Sequence changes on a small binder for a VapC family toxin

The target is a type II toxin-antitoxin system VapC family toxin from the Terrabacteria group, and the sequence shown may be one domain of it. VapC toxins are generally RNA-cutting enzymes held in check by a partner antitoxin.

Target sequence: MRACVAGSGFAELADELVAPPLMWSESRSTLHRLAVARKLSHALALAAHERLLSAPVAARSPRRLGTEAWQIADECGWGRTYDAEYLALARLLGCRLVTVDGRLRRGADRLGLVVTPAEL

The binder is a minibinder of 67 residues, and this is its starting sequence: MNIIVFVNLYSLLDRLANIMANPEDDDFDEITLEDLKALRKIFRAILGEPDEFEKTFDELEERIESS

Here is the predicted structure of the unmutated complex.
């Protein structure tokens, strides 16, 4: 709930939550896979997907997102551009990326774009 | 004023699923308890409080606290 997060000071550090459109596609696929694997009930996975769609996160796809993601993947030595899309959005918008993904953090820390949830 | 890019929910969901399946193979020791609690609040704001995820977060917090 955004209100609970706001009570912890999260809202004081961020005026807007954004993500590339890829975030929804990947989260949808993961929720569905968890339901198929019976690690999450189908009803619960569907409800979580519905909450994801109504979450206070705005999709942003600036014109240069793909080109920037390509450049970042080259800079980080990554074989795929999916993680680079998140960093590309942050760099193009002049904001920070919140993640706990150790690989993304280690590969991208030298770009100065990454914070942990607690560093908000 | 900073705009925070919210990222990577799928990666965490996949890690939670793997932890439940293989508790010995998790690399979660790289996250602080403070980060985990903050992430849990973000999860709740987006996905609510499903029992399966809440149990997993409880177990991860206990694991970190007992390390």
């Amino acid at each position: 709930m955004r209100a609970c997060v706001a009570g912890s000071g999260f809202a004081e550090l961020a005026d807007e939550l954004v993500a590339p459109p890829l975030m929804w596609s990947e989260s949808r696929s993961t929720l569905h896979r968890l339901a198929v694997a019976r690690k999450l009930s189908h009803a619960l996975a569907l409800a979580a997907h519905e909450r994801l769609l109504s979450a206070p996160v705005a999709a942003r796809s600036p014109r240069r997102l793909g080109t920037e993601a390509w450049q970042i993947a080259d800079e980080c030595g990554w074989g795929r551009t999916y993680d680079a899309e998140y960093l590309a959005l942050a760099r193009l918008l002049g904001c920070r990326l919140v993640t706990v993904d150790g690989r993304l953090r280690r590969g991208a820390d030298r770009l100065g774009l990454v914070v942990t949830p607690a560093e908000l | 004023m900073n705009i925070i890019v919210f990222v990577n929910l799928y990666s965490l969901l996949d890690r939670l699923a793997n932890i439940m399946a293989n508790p010995e193979d998790d690399d979660f020791d790289e996250i602080t308890l403070e980060d985990l609690k903050a992430l849990r609040k973000i999860f709740r704001a987006i996905l609510g409080e499903p029992d399966e995820f809440e149990k997993t977060f409880d177990e991860l917090e206990e694991r970190i606290e007992s390390s």

The effect of every mutation here is read from how a structure prediction model rates the interface, so poses and outcomes alike are computed, not measured. Whether any of these designs really binds is unknown.

In the starting model, the binder lays a short strand, a loop and three helices against the target. On helix 1, Y10 rests on the target's E26, L13 sits against L31 and L34, D14 forms a salt bridge with R33, and R15 hydrogen-bonds to the backbone of V100. On helix 2, D35 bonds to T116 and to the backbone of A118, L39 covers V100 and P117, and I46 and L47 lie near A55 and A48. P50, E52 and F53 reach L44 and L40. Strand 1, near the binder's N-terminus, runs close to target strand residues such as E16 and V18. Each question below compares a variant with the parent sequence, the best design so far.

In the starting design, V7 on strand 1 makes only light contact with the target's Y86, L97 and V98, while L47 on helix 2 sits against A48. What happens with V7I + L47G? The pair is a poorer predicted binder, so the parent sequence stays. The model gives no reliable placement for the variant, so its new contacts cannot be read. One plausible factor is that glycine has no side chain to cover A48, but the trial does not separate the two mutations.

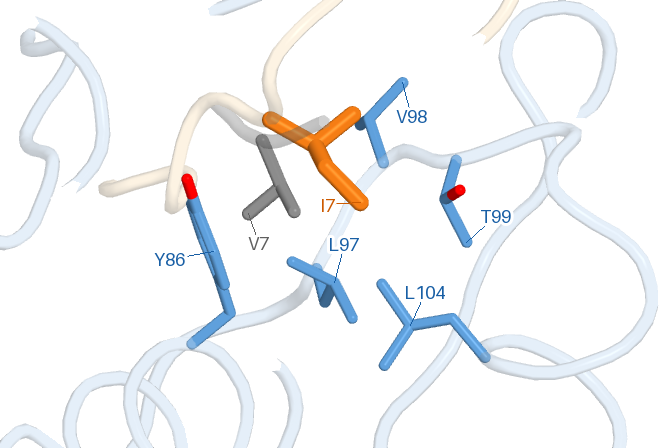
V7I in close-up, old side chain gray and new one orange, with target residues Y86, L97, V98, T99 and L104 in blue. Throughout, dashed lines are the polar contacts of just the one model drawn; some don't hold up in repeat predictions, and the text doesn't count them.

Next, two isoleucines become acids: I4E + I31E. I4, on strand 1, lightly touches E16, V18, C95, R96 and V98 of the target; I31, in the loop before helix 2, lies on V100. Does negative charge suit these places? The variant is predicted to be harmful, and the parent sequence is kept. No dependable pose comes with it, but a likely reason is that charge replaces greasy surface beside valines.

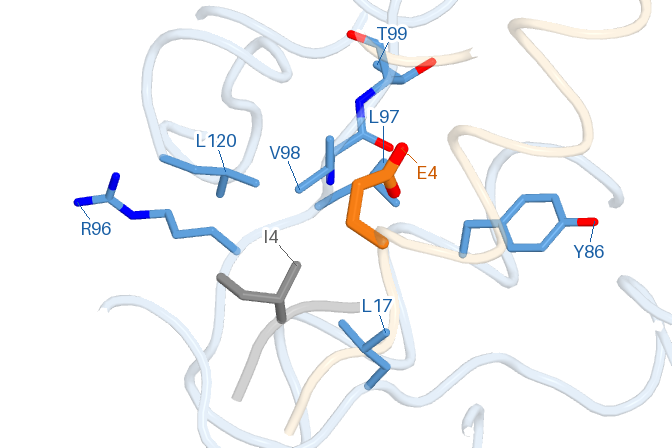
I4E laid onto the earlier design's pose, with target residues L17, Y86, R96, L97, V98, T99 and L120.

What if position 4 takes an aromatic ring instead, in I4Y + R15K? R15 is the helix 1 residue that bonds to the backbone of V100. This variant is superior by the score, and both mutations enter the parent sequence. Y4 now covers R2, D15, L17, R96 and V98, and its backbone pairs with E16 and V18. K15 has no steady contact, so the old bond to V100 is gone. The whole pose shifts: V7 pairs with V98 and touches T99, and L9 reaches M23. The larger side chain at position 4 probably helps by covering more of the target, though the mutations were not tested apart.

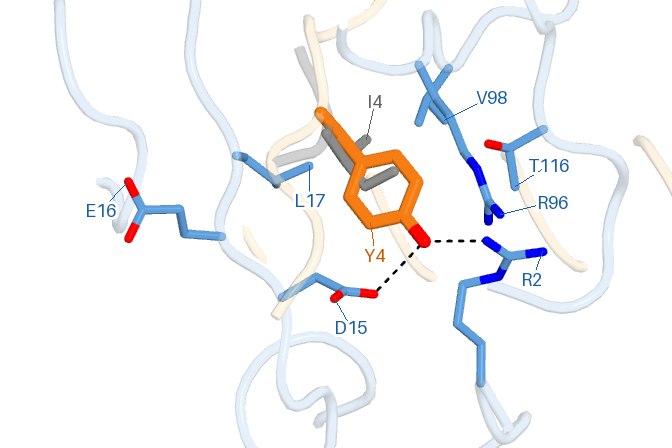
I4Y in close-up, with target residues R2, D15, E16, L17, R96, V98 and T116.

In this new parent sequence, I3 on strand 1 lies against E16, V18 and C95, D35 on helix 2 only grazes A118, and E52 on helix 3 rests on L44. How does I3W + D35F + E52T fare? It is far inferior by the score, and none of it is carried forward. The variant's pose is too uncertain to compare. Tryptophan is much bulkier than isoleucine and may not fit beside the target strand, but any of the three could be to blame.

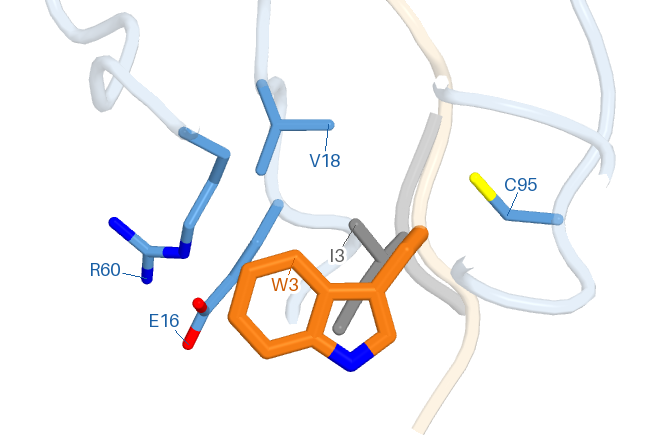
I3W in close-up, with target residues E16, V18, R60 and C95.

Can one greasy residue stand in for another? The test is V5L + I31L + I46Y. V5 is in the middle of strand 1, covering V18, Y86, L89, A90 and L97 while its backbone pairs with R96 and V98. I31 has no steady contact at this stage, and I46 on helix 2 covers A55 and V57. The answer is a large predicted loss, and the parent sequence stands. With no trustworthy pose, the cause stays open; the added size at positions 5 and 46 may crowd surfaces that are already filled.

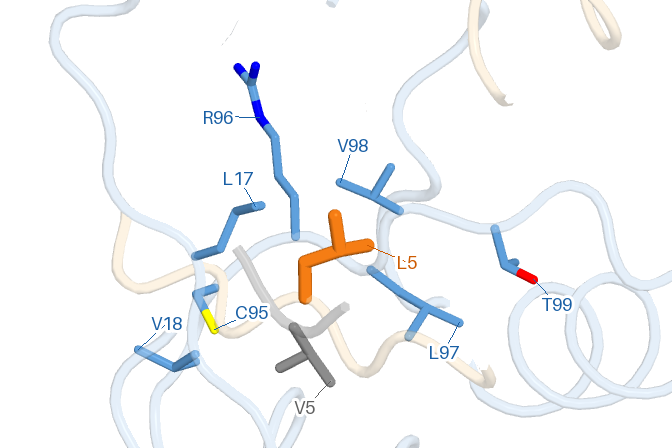
V5L laid onto the earlier design's pose, with target residues L17, V18, C95, R96, L97, V98 and T99.

Now three mutations bring in or swap basic residues: Y10K + K41R + A45K. Y10, on helix 1, covers E26 and T30 and hydrogen-bonds to D83; K41 just brushes the target's V5; A45 touches the target's F10. Is more positive charge useful here? Together they make a better predicted binder, and all three are kept. K10 still covers E26 and T30 and adds a salt bridge to E26, giving up the bond to D83. K45 moves to L17, and R41 touches nothing steadily. Contacts from I3 to E16 and from Y4 to R96 are lost. The pairing of opposite charges at E26 is a sensible partial explanation.

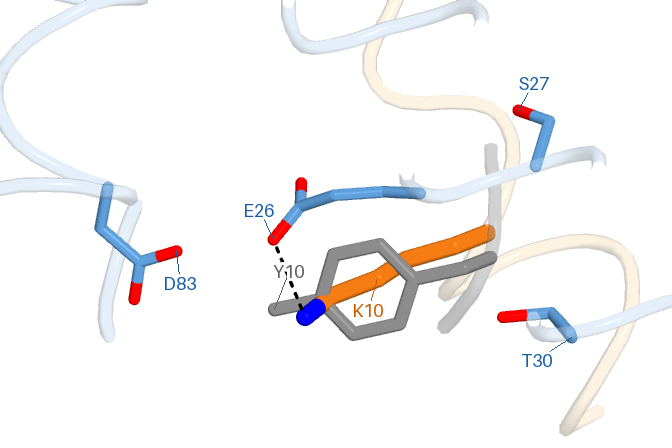
Y10K in close-up, with target residues E26, S27, T30 and D83.

N8 sits in the loop between strand 1 and helix 1, against Y86 and L104, and E52 still rests on L44. What do two aromatic residues do there, in N8Y + E52F? They are predicted to be very harmful, and the parent sequence is unchanged. The model does not settle on a pose. Tyrosine is far larger than asparagine and may be hard to fit at position 8, but E52F cannot be cleared.

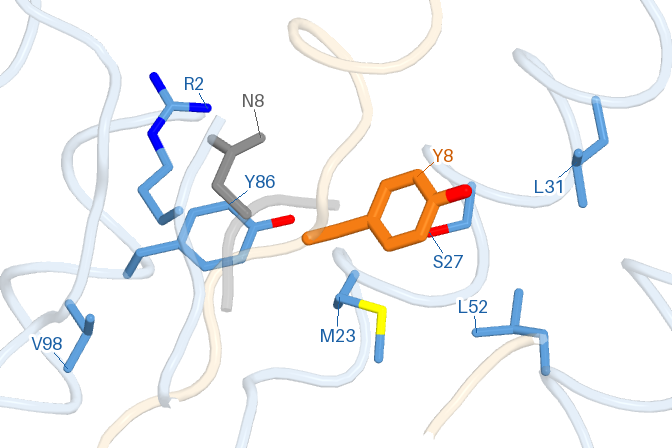
N8Y in close-up, with target residues R2, M23, S27, L31, L52, Y86 and V98.

Consider Y4Q + K15S + K45A, which trims three side chains and returns position 45 to its original alanine. Beforehand, Y4 covers E16, V18 and C95 with its backbone paired to R96, K15 lies on V100, and K45 lies on L17. Are the longer side chains needed? The variant is a much poorer predicted binder, so they all stay. No firm pose is available, but all three mutations remove side-chain surface that was touching the target, which fits the loss without showing which matters most.

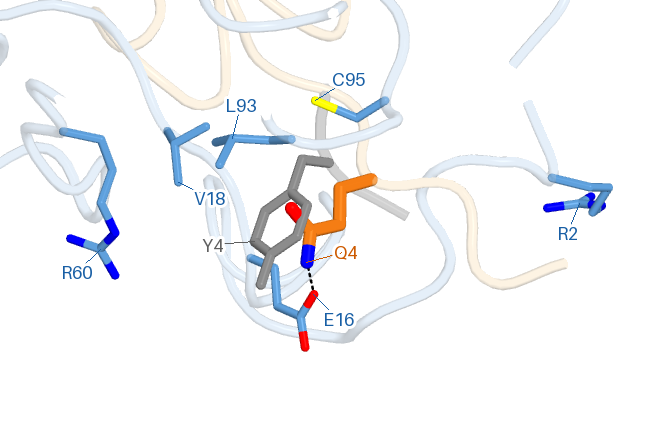
Y4Q in close-up, with target residues R2, E16, V18, R60, L93 and C95.

What becomes of helix 1 when its greasy face is cut back with L12A + L13T + M20H? L12 covers V100, L13 covers T30 and L31, and M20 covers L40. The predicted loss is large, and the parent sequence is retained. The variant's contacts are not reliably modelled. The likely reason is lost nonpolar cover, since each replacement is smaller or more polar, though the share of each is unknown.

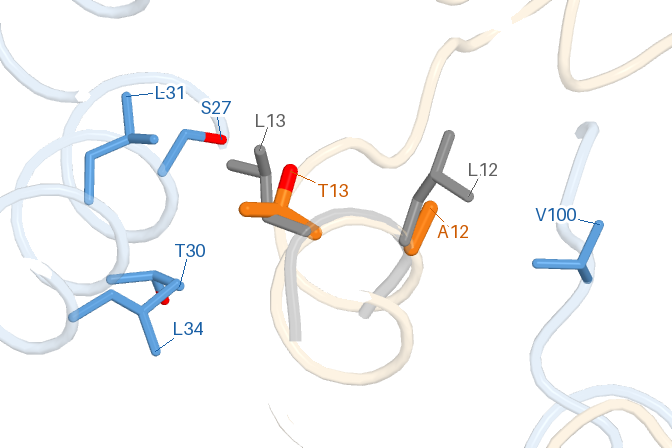
L13T and L12A in close-up, with target residues S27, T30, L31, L34 and V100.

F6 on strand 1 lies among V18, L89, A90 and L97, its backbone paired with V98; L9, at the start of helix 1, touches M23 and S27. What does F6V + L9F do? It is inferior by the score, and the parent sequence keeps F6 and L9. Here the pose is readable, and the contacts do not explain the result. V6 keeps its neighbors, adds Y86 and pairs with R96 as well as V98. F9 keeps M23 but loses S27. Elsewhere, V7 pairs with V18, K10's backbone bonds to S27 and L13 touches S27, while K10 leaves T30.

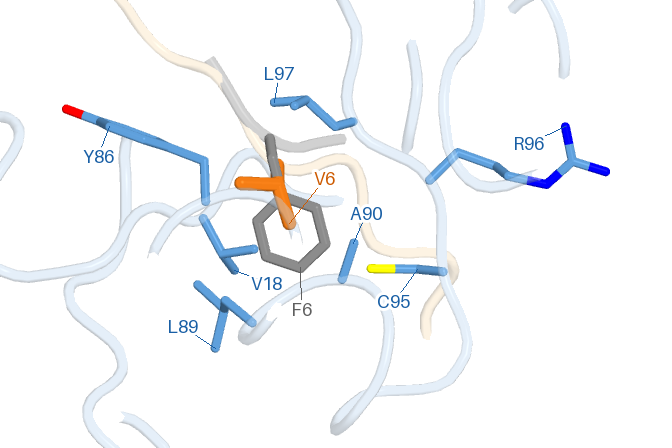
F6V in close-up, with target residues V18, Y86, L89, A90, C95, R96 and L97.

N2, close to the N-terminus, only skims the target's M1, R2, C4 and A14, whereas I46 is well covered by L17, A55 and V57. Does N2I + I46W improve on that? No, it is far inferior by the score, and the parent sequence holds. The pose is not dependable. Tryptophan's bulk at position 46 is a reasonable suspect, but N2I changes too.

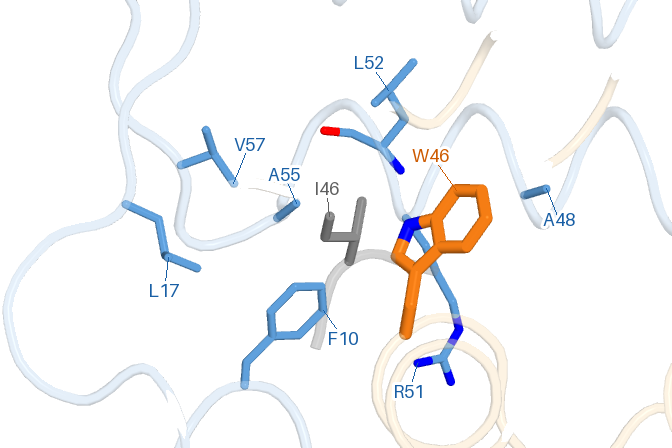
I46W in close-up, with target residues F10, L17, A48, R51, L52, A55 and V57.

The same tryptophan can be tried with a different partner: K10R + I46W. K10 holds its salt bridge to E26, and arginine would keep the positive charge. Is the pair any better? It is again a much poorer predicted binder, and neither mutation is kept. The pose is uncertain once more. Two failures that share I46W deepen the suspicion about its size, without proving it.

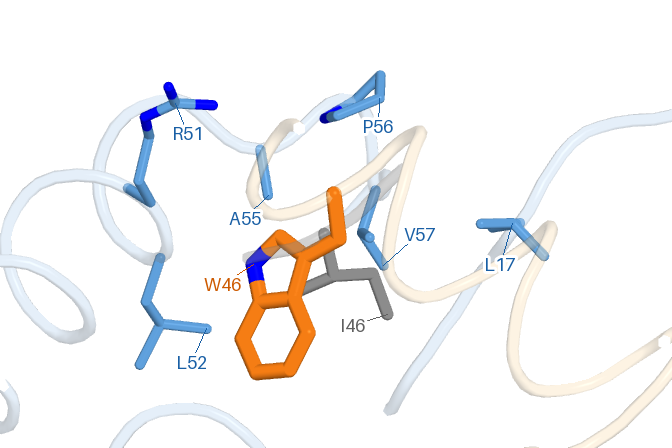
I46W laid onto the earlier design's pose, with target residues L17, R51, L52, A55, P56 and V57.

What if the charge at position 10 is reversed, in I3L + K10E + E52Q? I3 now makes only light contact with D15, E16 and R96, and E52 covers L44. The combination is predicted to be harmful, and the parent sequence remains. L3 still touches lightly, Q52 still covers L44, and E10 still lies on E26 and T30. The clearest change is that a salt bridge to E26 becomes two like charges side by side, which probably costs something.

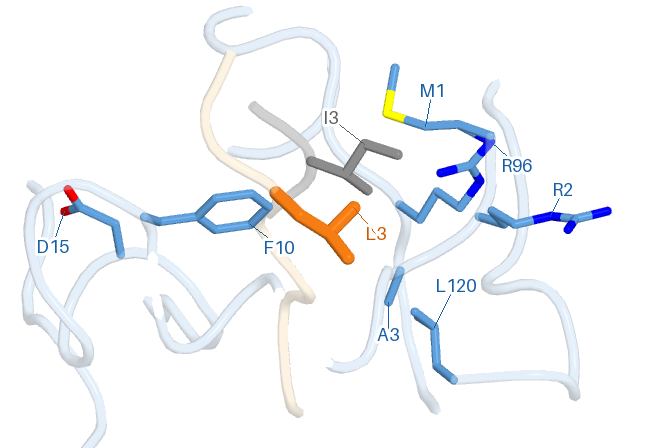
I3L in close-up, with target residues M1, R2, A3, F10, D15, R96 and L120.

F53 on helix 3 covers L40 and L44, and N2 still only skims its neighbors. How does N2V + F53I do? It is a far poorer predicted binder, so both original residues stay. No clear pose emerges. Isoleucine lacks the broad ring that lies on those two leucines, a possible reason, though N2V may contribute.

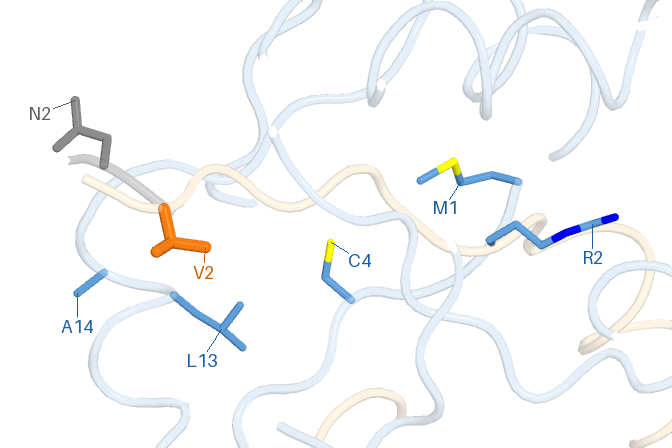
N2V in close-up, with target residues M1, R2, C4, L13 and A14.

Two glutamines come next: I3Q + N8Q. I3 has only its light contacts with D15, E16 and R96, and N8 covers Y86 and L104. Can polar side chains serve here? The pair is predicted to be helpful, and both join the parent sequence. Q3's backbone now pairs with E16. Q8 keeps Y86 and L104, pairs through its backbone with V98 and hydrogen-bonds to T99. V5 also reaches D15, A17 reaches L40 and L47 reaches R51, while A38 leaves P117. Glutamine is longer than asparagine but still polar, which may let it reach T99.

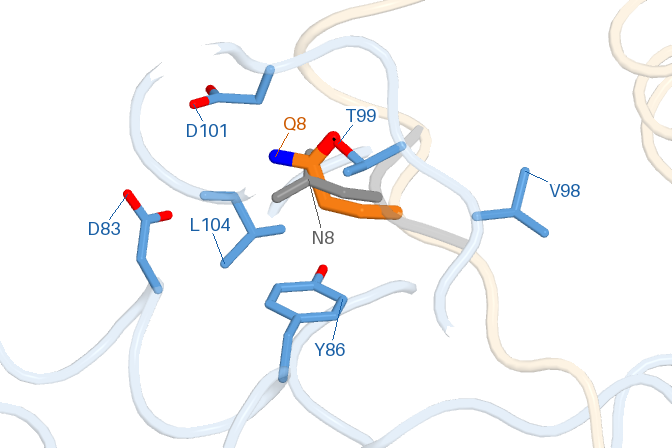
N8Q in close-up, with target residues D83, Y86, V98, T99, D101 and L104.

One mutation alone now: Y4D. Y4 covers E16, V18 and C95, with its backbone paired to R96. Can a small acid replace the ring? It is predicted to be very harmful, and Y4 stays. D4 keeps the backbone pairing but loses all the packing. The pose shifts too: V5 leaves L17, and Q8 gives up V98 and T99 for a bond to D83, while L9 gains S27 and N18 bonds to K39. Exchanging an aromatic ring for negative charge beside E16 is the likely trouble, and here no other mutation shares the blame.

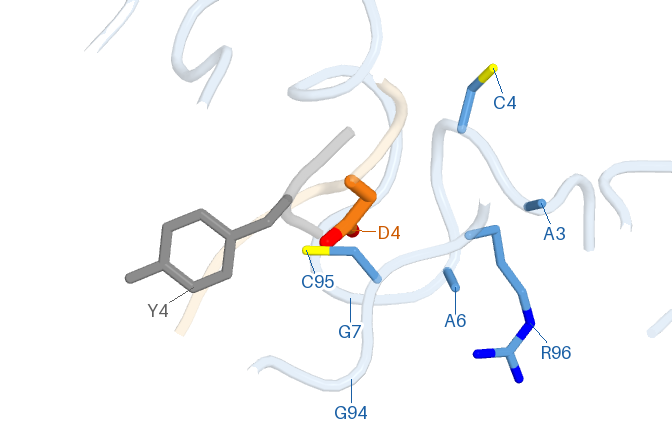
Y4D in close-up, with target residues A3, C4, A6, G7, G94, C95 and R96.

At the end of helix 2, I46 covers A55 and V57, and L47 covers R51 and L52. Is I46L + L47F an acceptable rearrangement? It is a poorer predicted binder, and the parent sequence is kept. L46 holds A55 but loses V57; F47 holds L52 and exchanges R51 for A48. Farther away, Q8 loses its pairing with V98 and K45 leaves L17. The lost contacts fit the drop, but do not say which mutation starts it.

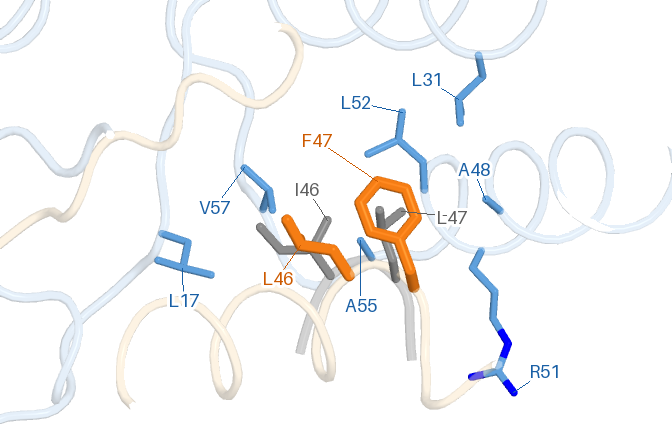
I46L and L47F in close-up, with target residues L17, L31, A48, R51, L52, A55 and V57.

F6V returns, this time without L9F and with Q3 and Q8 in place. F6 covers V18, Y86, L89, A90, C95 and L97, its backbone paired with R96 and V98. Does valine do better alone? It is superior by the score, and V6 enters the parent sequence. It keeps both pairings and every neighbor except C95. Y4 gains L93, V5 gains R96 and V7 gains L17, while Y4 loses its pairing with R96 and V5 loses L17. A smaller nonpolar side chain seems to suffice here. The earlier loss may reflect L9F or the older background; the trials cannot say which.

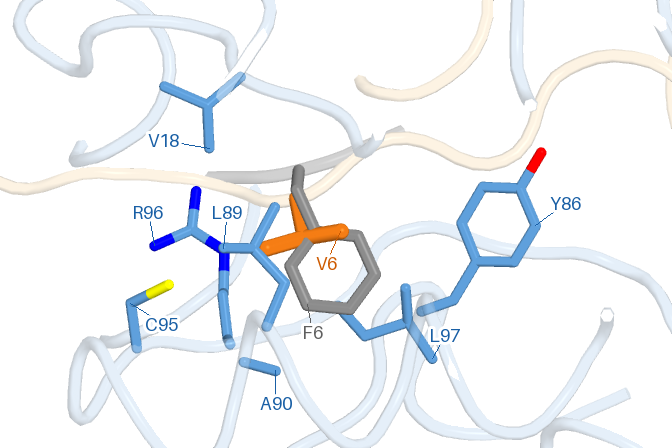
F6V in close-up, with target residues V18, Y86, L89, A90, C95, R96 and L97.

That last variant is the best design overall, far better by prediction than the start, and it carries I3Q, I4Y, F6V, N8Q, Y10K, R15K, K41R and A45K: MNQYVVVQLKSLLDKLANIMANPEDDDFDEITLEDLKALRRIFRKILGEPDEFEKTFDELEERIESS

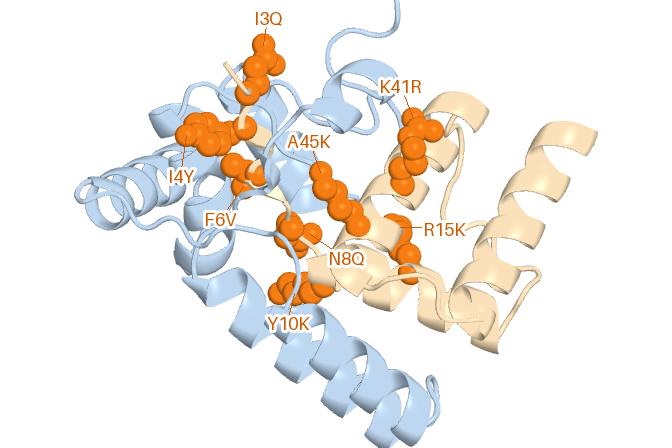
The whole final complex, target pale blue and binder pale orange, with the side chains that differ from the start as orange spheres.

What does this target want from a binder? The predictions favor a strand at positions 3 to 7 whose backbone pairs with E16, V18, R96 and V98. Position 4 wants an aromatic side chain: tyrosine arrives with a gain, and aspartate alone brings a large loss. Position 6 takes a modest nonpolar residue, valine, over the greasy patch of V18, Y86, L89, A90 and L97. Position 8 suits a polar glutamine that can reach T99; tyrosine fares badly there, though in company.

On helix 1, position 10 favors lysine facing E26. Glutamate there creates a clash of like charges, and arginine, tried only beside I46W, remains unjudged. Leucines at 12 and 13 and methionine at 20 appear worth keeping as nonpolar cover for V100, L31 and L40, and D14 keeps its salt bridge with R33. On helix 2, I46 sits against L17, A55 and V57, and every replacement tried, whether leucine, tyrosine or tryptophan, comes with a predicted loss, always alongside other mutations. F53 probably deserves its place over L40 and L44 on the same cautious terms.

What to avoid, then, is acid near E16 or E26, extra bulk where the fit is already close, and trimming of the nonpolar face of helix 1. Where mutations were tested only together, these remain leads to test one at a time.